Fitting a minibinder to a surface-adhesin protein E-like domain

A site built largely from β-strands poses a mixed chemical problem. Its tyrosines, methionines and phenylalanines offer nonpolar surface to bury, but the hydroxyls, charges and exposed backbone among them need partners once water is displaced. Here the site belongs to a surface-adhesin protein E-like domain-containing protein from a Betaproteobacteria bacterium, and the binder is a 69-residue, three-helix miniprotein.

Target sequence: MRRLLVAILFSAAVPASAGQWSAFDKGPNYEIYINLQSIRPLGDAKVRFQTVTNYESVMRYERLWYRSMTLTRVIDCKRQQFRIESASIYSKFFAEGQYLLNPQFPYDPKIIPVNSAVERLAGLLCSQYSPSEKKKTQT

Starting binder: MKKYPKYSKEEIKEYKKKVEELQKKNDGVGIPGVLMIEFYLDQGLDSDQAFVLYAKKYIEAVKEEKEKQ

The predicted pose of the binder on its target:
């Protein structure tokens, strides 16, 4: 991950200690980052990881105004499914500032949609942390 | 497979402006369960589609809340 290019979004170089966040997807009022240090193989072809979404326009949930949301997700590489394990919203970017609450999400496993951002991410994580991909990388 | 329209840059800009204006004017007391952008992304929509669907639901929720008052 080239940290210098990611820092352009915020007009300043990202400090080296903040390099755990890697930009993954960008929309009209948001950008999604994956926490590279959060990636954990769980066994049974499952990989857990965390993302944060920073919202350029303040977001609203009930009476709360938030700037970022974290999601903890599990990808099941065998079933090509994913689920949300937890979600949290925060008052500042990158899950900084005040924790506000855990918004409700469907927690049931879902089939990974074709041509989706989650499919691209699953491809990368499963190839790197799948037991079958570990055999391919021994050289 | 569901079809979602492609949105022009002008349409996206107008939705972004509308959401920002409503957020500034409306303290949002009692507006329930506005769906998150991530929910739409997890259904396979692209980043523009996910934003516009969120924006439409937010605008609808603000209107419904005002009509209850």
């Amino acid at each position: 991950m080239r940290r210098l290019l990611v820092a352009i979004l915020f007009s300043a170089a990202v400090p080296a200690s903040a390099g755990q966040w890697s930009a993954f997807d960008k929309g009209p009022n948001y950008e999604i980052y994956i926490n590279l240090q959060s990636i954990r193989p769980l066994g049974d072809a499952k990989v857990r990881f965390q993302t944060v979404t920073n919202y350029e326009s303040v977001m609203r949930y009930e009476r709360l105004w938030y700037r970022s949301m974290t999601l903890t997700r599990v990808i099941d590489c065998k079933r090509q499914q994913f689920r949300i394990e937890s979600a949290s919203i925060y008052s500042k970017f990158f899950a900084e500032g005040q924790y506000l609450l855990n918004p409700q999400f469907p927690y049931d496993p879902k089939i990974i949609p074709v041509n989706s951002a989650v499919e691209r991410l699953a491809g990368l994580l499963c190839s790197q942390y799948s037991p079958s991909e570990k055999k391919k990388t021994q050289t | 497979m569901k079809k979602y329209p492609k949105y022009s840059k002008e349409e996206i800009k107008e939705y972004k402006k509308k959401v920002e204006e409503l957020q500034k004017k409306n303290d949002g007391v009692g507006i329930p369960g506005v769906l998150m952008i991530e929910f739409y992304l997890d259904q396979g929509l692209d980043s523009d589609q996910a934003f516009v669907l969120y924006a439409k639901k937010y605008i609808e929720a603000v209107k419904e809340e005002k009509e209850k008052q």

All structures and outcomes here are computed predictions, plausible but untested by experiment. Each step mutates the incumbent, the best binder so far. Target residues are labelled as such, and all others are the binder's.

Let's talk about Ala50→Tyr, in helix 3, where alanine grazes target Tyr30. It is predicted to hurt binding badly. No reliable bound arrangement emerges, perhaps because there is no room for a ring.

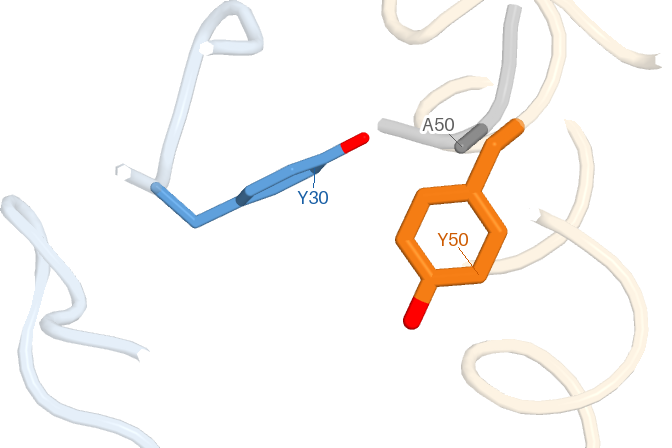
Ala50→Tyr beside target Tyr30, with the old side chain gray, the new one orange and target residues blue. These views use one predicted model apiece and draw its polar contacts as dashes; only those that persist from model to model count as bonds in the text.

Lys16→Trp replaces a helix 1 lysine that forms a salt bridge with target Glu56 and hydrogen-bonds to the backbone of target Pro28. Predicted binding goes down sharply. The binder cannot be placed with confidence, and a bulky, neutral indole is probably a poor substitute for the flexible amine.

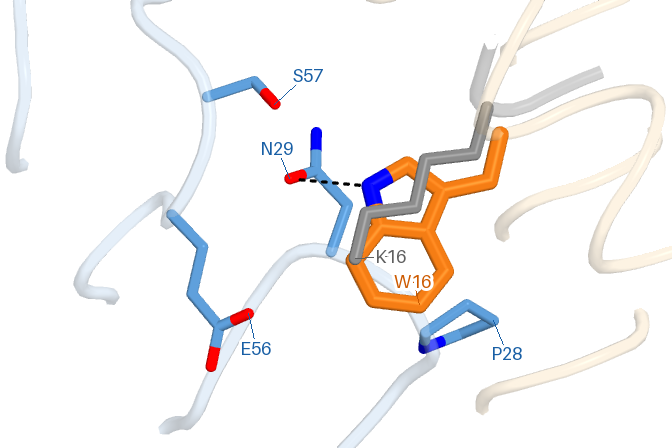
Lys16→Trp with target Pro28, Asn29, Glu56 and Ser57.

Phe51→Trp enlarges a helix 3 ring resting on target Pro28 and Asn29. The modelled affinity trails the incumbent's. Tryptophan keeps those partners, and Val34 gains contact with target Tyr61, so the contacts do not explain the loss.

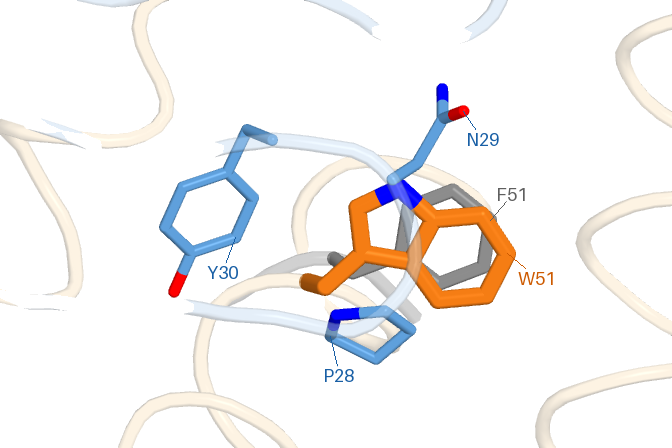
Phe51→Trp with target Pro28, Asn29 and Tyr30.

Consider Phe51→Leu, which removes the same ring from target Pro28 and Asn29. It is expected to hurt binding severely, and no dependable complex appears. With both a larger and a smaller replacement faring worse, phenylalanine's size and flat shape seem to suit this spot.

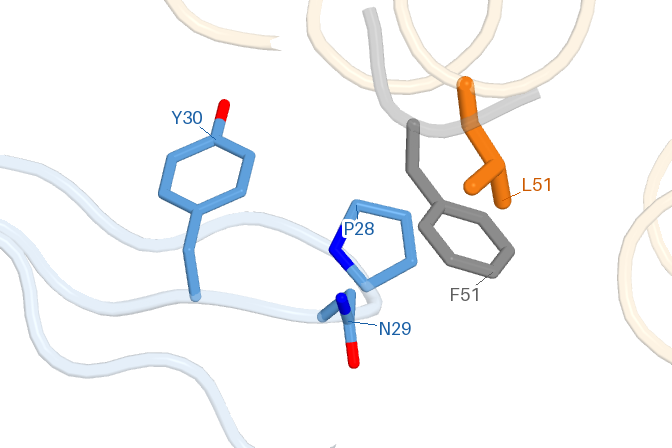
Phe51→Leu with target Pro28, Asn29 and Tyr30.

Gly33→His adds a side chain in the loop before helix 2, where glycine has no lasting target contact. Predicted binding goes up, and this design becomes the incumbent. Histidine lies against target Tyr61, and that meeting of rings probably outweighs the contact Glu38 loses with target Phe105.

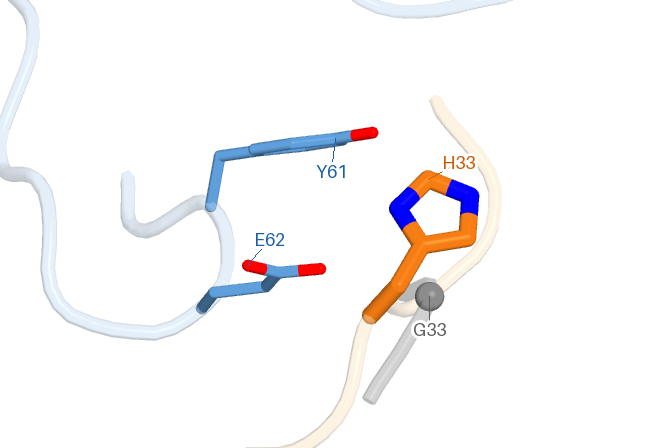
Gly33→His with target Tyr61 and Glu62.

Ile37→Leu moves the branch point of a helix 2 side chain touching target Tyr30. The computed affinity falls far short of the incumbent's. Leucine keeps that contact, while Met36 gains target Met69 and Glu38 regains target Phe105. Nothing in these contacts accounts for the drop, though exact shape may matter.

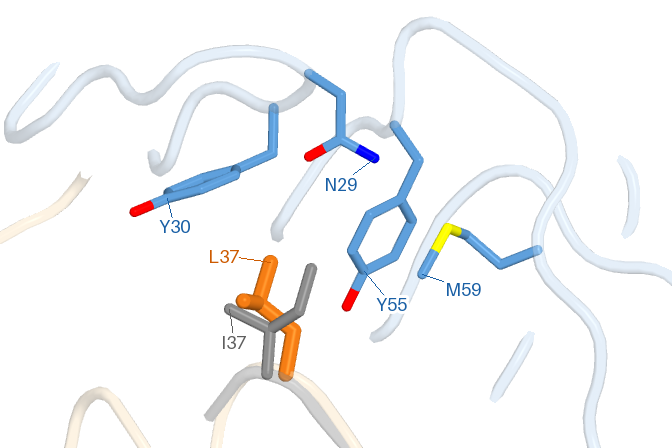
Ile37→Leu with target Asn29, Tyr30, Tyr55 and Met59.

Let's talk about Ile31→Leu + Met36→Thr. The loop isoleucine brushes target Arg60, and the helix 2 methionine leans on target Phe105. The pair is predicted to hurt binding. Leu31 only skims target Tyr61, and Thr36 hardly reaches target Phe105. Lost nonpolar packing is a plausible cause, but neither mutation can be singled out.

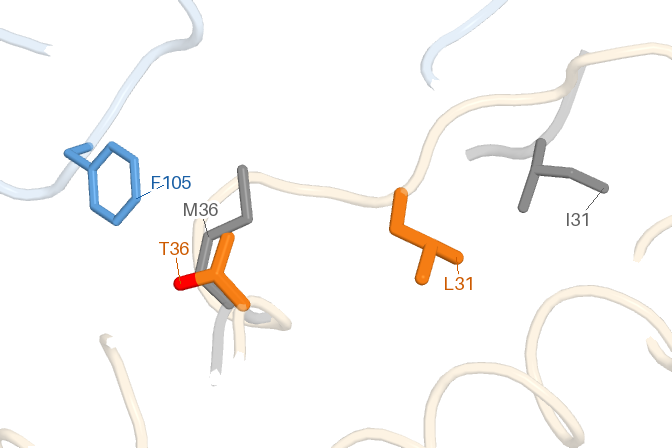
Ile31→Leu + Met36→Thr with target Phe105, the old binder overlaid on the new pose.

Gly28→Tyr puts a ring at a loop position lightly touching target Arg60 and Trp65. Predicted binding stays about where it was, and the incumbent stands. Tyrosine merely grazes target Arg60, apparently burying little useful surface.

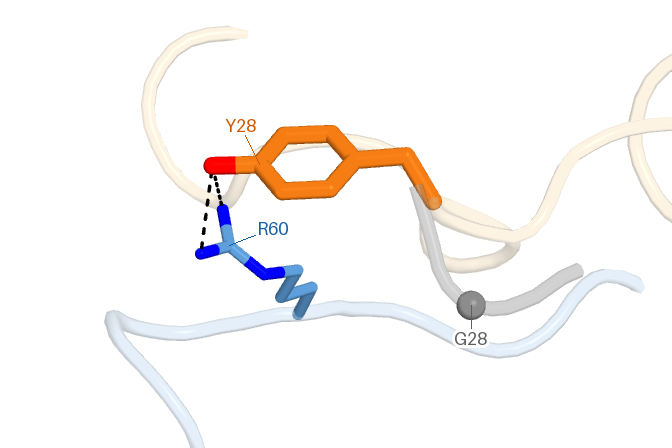
Gly28→Tyr with target Arg60, the old binder overlaid on the new pose.

Val34→Gly + Tyr54→Trp changes a valine at the start of helix 2 with no steady partner and a helix 3 tyrosine that just reaches target Met59. The predicted affinity far exceeds the incumbent's, so both mutations are carried forward alongside His33.

Trp54 covers target Ser57 and Met59, and the Gly34 backbone hydrogen-bonds to target Tyr55 and Tyr66. The Gly28 backbone also bonds to target Arg60 and Leu35 meets target Met69, while Met36 leaves target Phe105. Removing valine may let the backbone approach as the indole fills space nearby, but the credit belongs to the pair.

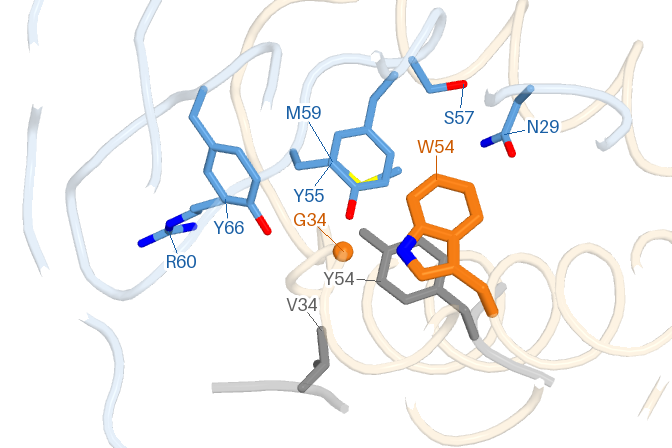
Val34→Gly + Tyr54→Trp with target Tyr55, Ser57, Met59 and Tyr66.

Take Val19→Leu + His33→Val. Val19, in helix 1, skims target Ser57, while His33 rests on target Tyr61 and shares a backbone-to-backbone hydrogen bond with target Arg60. The change greatly hurts modelled binding. Leu19 brushes target Asn29 and Val33 contacts target Tyr61, Pro103 and Phe105, but the binder shifts. Gly34 loses its hydrogen bonds and Ile31 leaves target Met59, which may explain the cost.

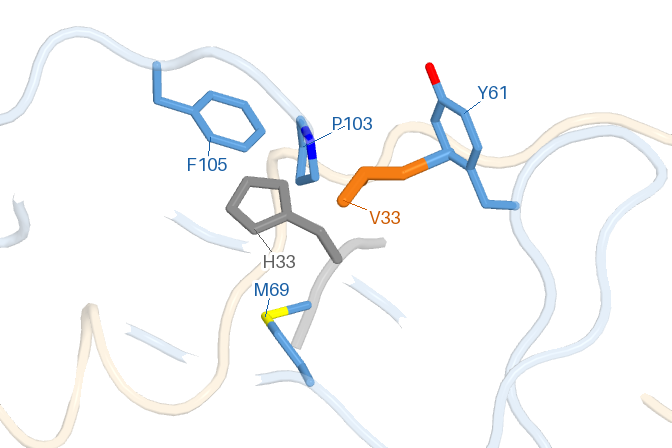
His33→Val with target Tyr61, Pro103 and Phe105, the old binder overlaid on the new pose.

Gln23→Met + Gly30→Asp alters a helix 1 glutamine, which touches target Ser57 and hydrogen-bonds to the backbone of target Val58, and a loop glycine grazing target Arg60. Predicted binding goes down steeply. Met23 keeps the packing without the bond, and Asp30 makes only glancing contacts. Ile31 loses its packing and His33 its backbone bond, suggesting that the pair unsettles the loop.

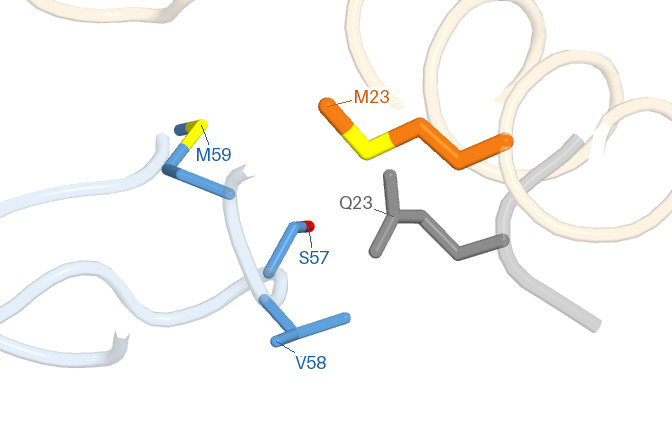
Gln23→Met with target Ser57, Val58 and Met59.

Gln23→Met + Ile31→Asn changes the same glutamine along with the isoleucine, which now lies across target Met59 and Arg60. The expected affinity trails the incumbent's by a wide margin. The binder moves, with Met23 against target Val58 and Met59, and Asn31 scarcely reaching target Arg60 and Tyr61. His33 loses its contacts and Gly34 its bond to target Tyr55, again pointing to a displaced loop.

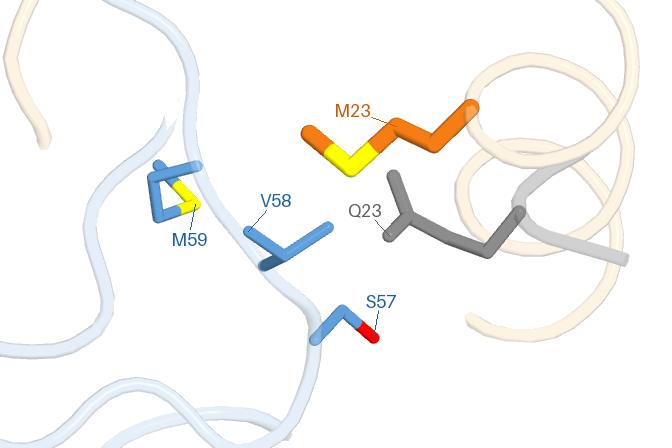
Gln23→Met beside target Ser57, Val58 and Met59.

Let's talk about Asp27→Pro + Ile31→Asn, which pairs that isoleucine's replacement with a change at a loop aspartate lacking steady target contact. It is predicted to hurt binding badly. Pro27 also finds no partner, while Asn31 touches target Met59 and hydrogen-bonds to the target backbone at Val58 and Arg60. However, Gln23 and Gly28 lose their own bonds to those residues, so the new bonds may be merely an exchange.

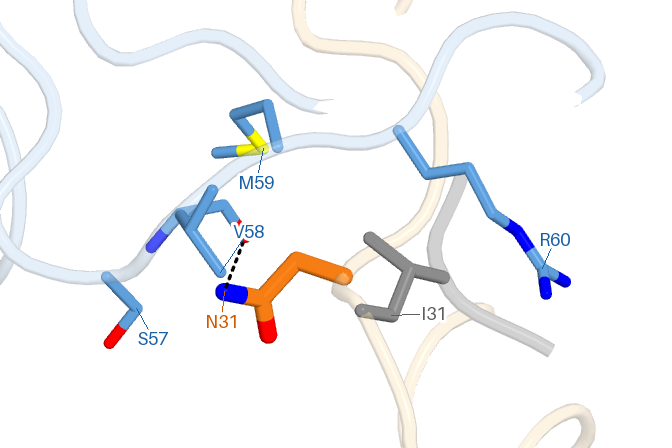
Ile31→Asn with target Ser57, Val58, Met59 and Arg60.

Asp42→Arg reverses a helix 2 charge that pairs with target Arg73 and sits against target Phe82. Computed binding goes far down. Arginine finds a salt bridge with target Asp108 but lies near the like charge of target Lys110. The binder shifts, losing Gly34's hydrogen bonds and Leu35's contact with target Met69. The original ion pair probably helps position the helix.

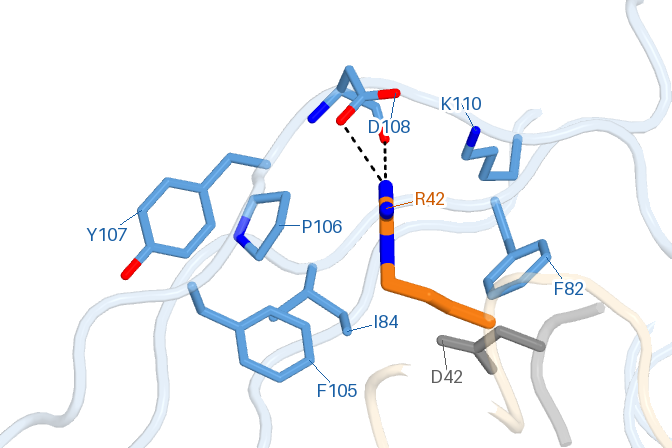
Asp42→Arg with target Phe82, Pro106, Asp108 and Lys110.

Gly30→Asp alone replaces the glycine that brushes target Arg60. Its predicted affinity lags far behind the incumbent's. Aspartate forms a salt bridge with that arginine and bonds to the target backbone at Glu62 and Arg63. Yet Ile31 and His33 lose their hold on target Arg60, and Gly34 its bond to target Tyr55. An attractive charge pair apparently cannot repay the disturbance to the loop.

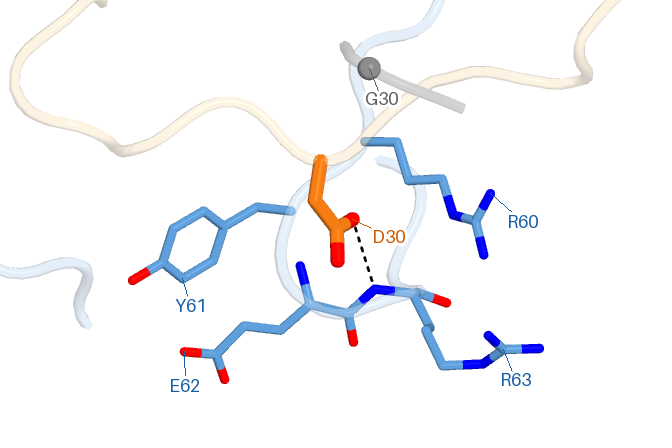
Gly30→Asp with target Arg60, Glu62 and Arg63, the old binder overlaid on the new pose.

Consider Ile31→Asn by itself, a polar replacement for the side chain covering target Met59 and Arg60. It hurts predicted binding severely. Asparagine makes only faint contact with them, Gly28 and His33 lose their bonds to target Arg60, and Gly34 loses its bond to target Tyr55. Isoleucine's nonpolar bulk likely supports the backbone bonds around it.

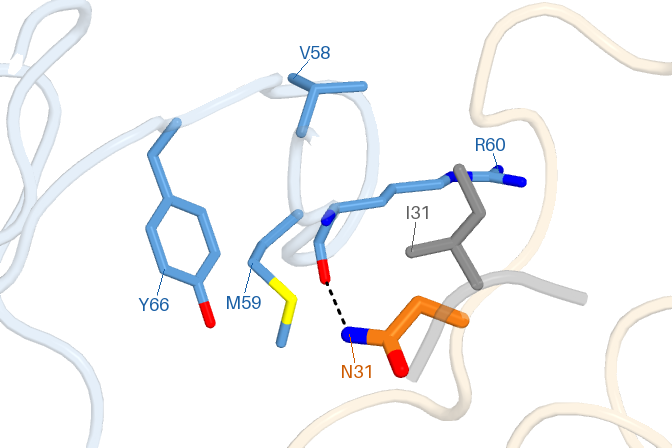
Ile31→Asn with target Val58, Met59, Arg60 and Tyr66.

Asn26→Phe + Ile31→Asn replaces that isoleucine together with a loop asparagine that has no regular partner. Modelled binding drops sharply. Phe26 gains no steady contact, Asn31 only skims target Arg60 and Tyr61, and the shifted binder loses the Gly28 and His33 bonds to target Arg60. The ring seems to offer no compensation for the missing isoleucine.

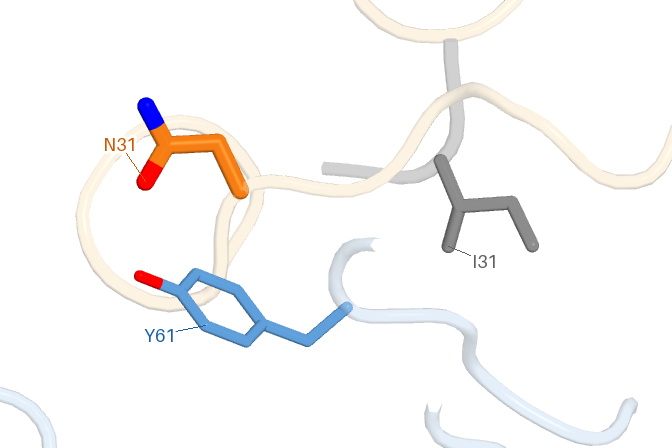
Ile31→Asn with target Tyr61, the old binder overlaid on the new pose.

Ile12→Leu + Ile37→Val changes a helix 1 contact with target Pro28 and a helix 2 contact with target Tyr30 and Tyr55. The predicted affinity is far below the incumbent's. Leu12 keeps its partner, but Val37 holds only target Tyr30, and Ile31 and His33 let go of target Arg60. The shorter valine may underfill its space, although the mutations are not tested apart.

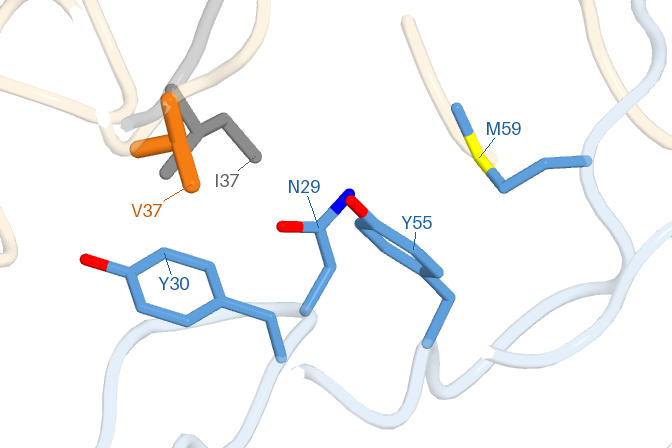
Ile37→Val with target Asn29, Tyr30, Tyr55 and Met59.

The best design overall carries Gly33→His + Val34→Gly + Tyr54→Trp. It is predicted to bind far better than the start, with a confidently modelled interface.

Final binder: MKKYPKYSKEEIKEYKKKVEELQKKNDGVGIPHGLMIEFYLDQGLDSDQAFVLWAKKYIEAVKEEKEKQ

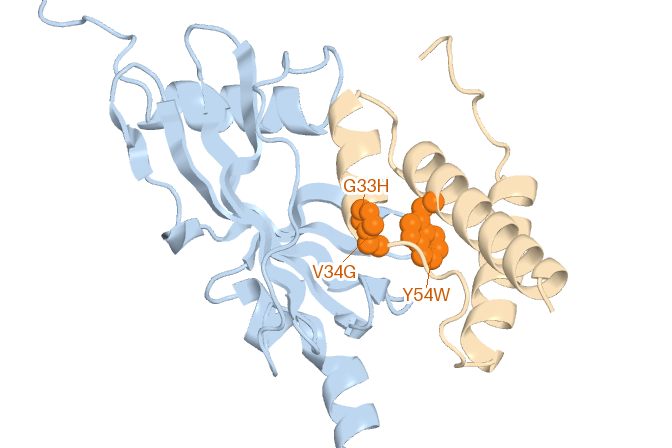
The final complex, with the target pale blue, the binder pale orange and side chains that differ from the start as orange spheres.

The predictions favor a binder whose loop and helix 2 bring backbone close to target Arg60, Tyr55 and Tyr66. That fit goes with glycine at 30, nonpolar isoleucine at 31, histidine at 33 against target Tyr61, and glycine at 34 combined with tryptophan at 54 over target Ser57 and Met59. Along the helices, they favor a small residue at 50, isoleucine at 37 against target Tyr30 and Tyr55, phenylalanine at 51 and lysine at 16 beside target Pro28, and an acid at 42 facing target Arg73. Gln23 and Glu38 supply further hydrogen bonds, though neither is tested alone.

The predictions disfavor bulky rings at 16 and 50, charge reversal at 42, and even conservative swaps at 37 and 51. They also argue against polar additions at 30 or 31, where any new bond comes at the expense of those that already seat the loop.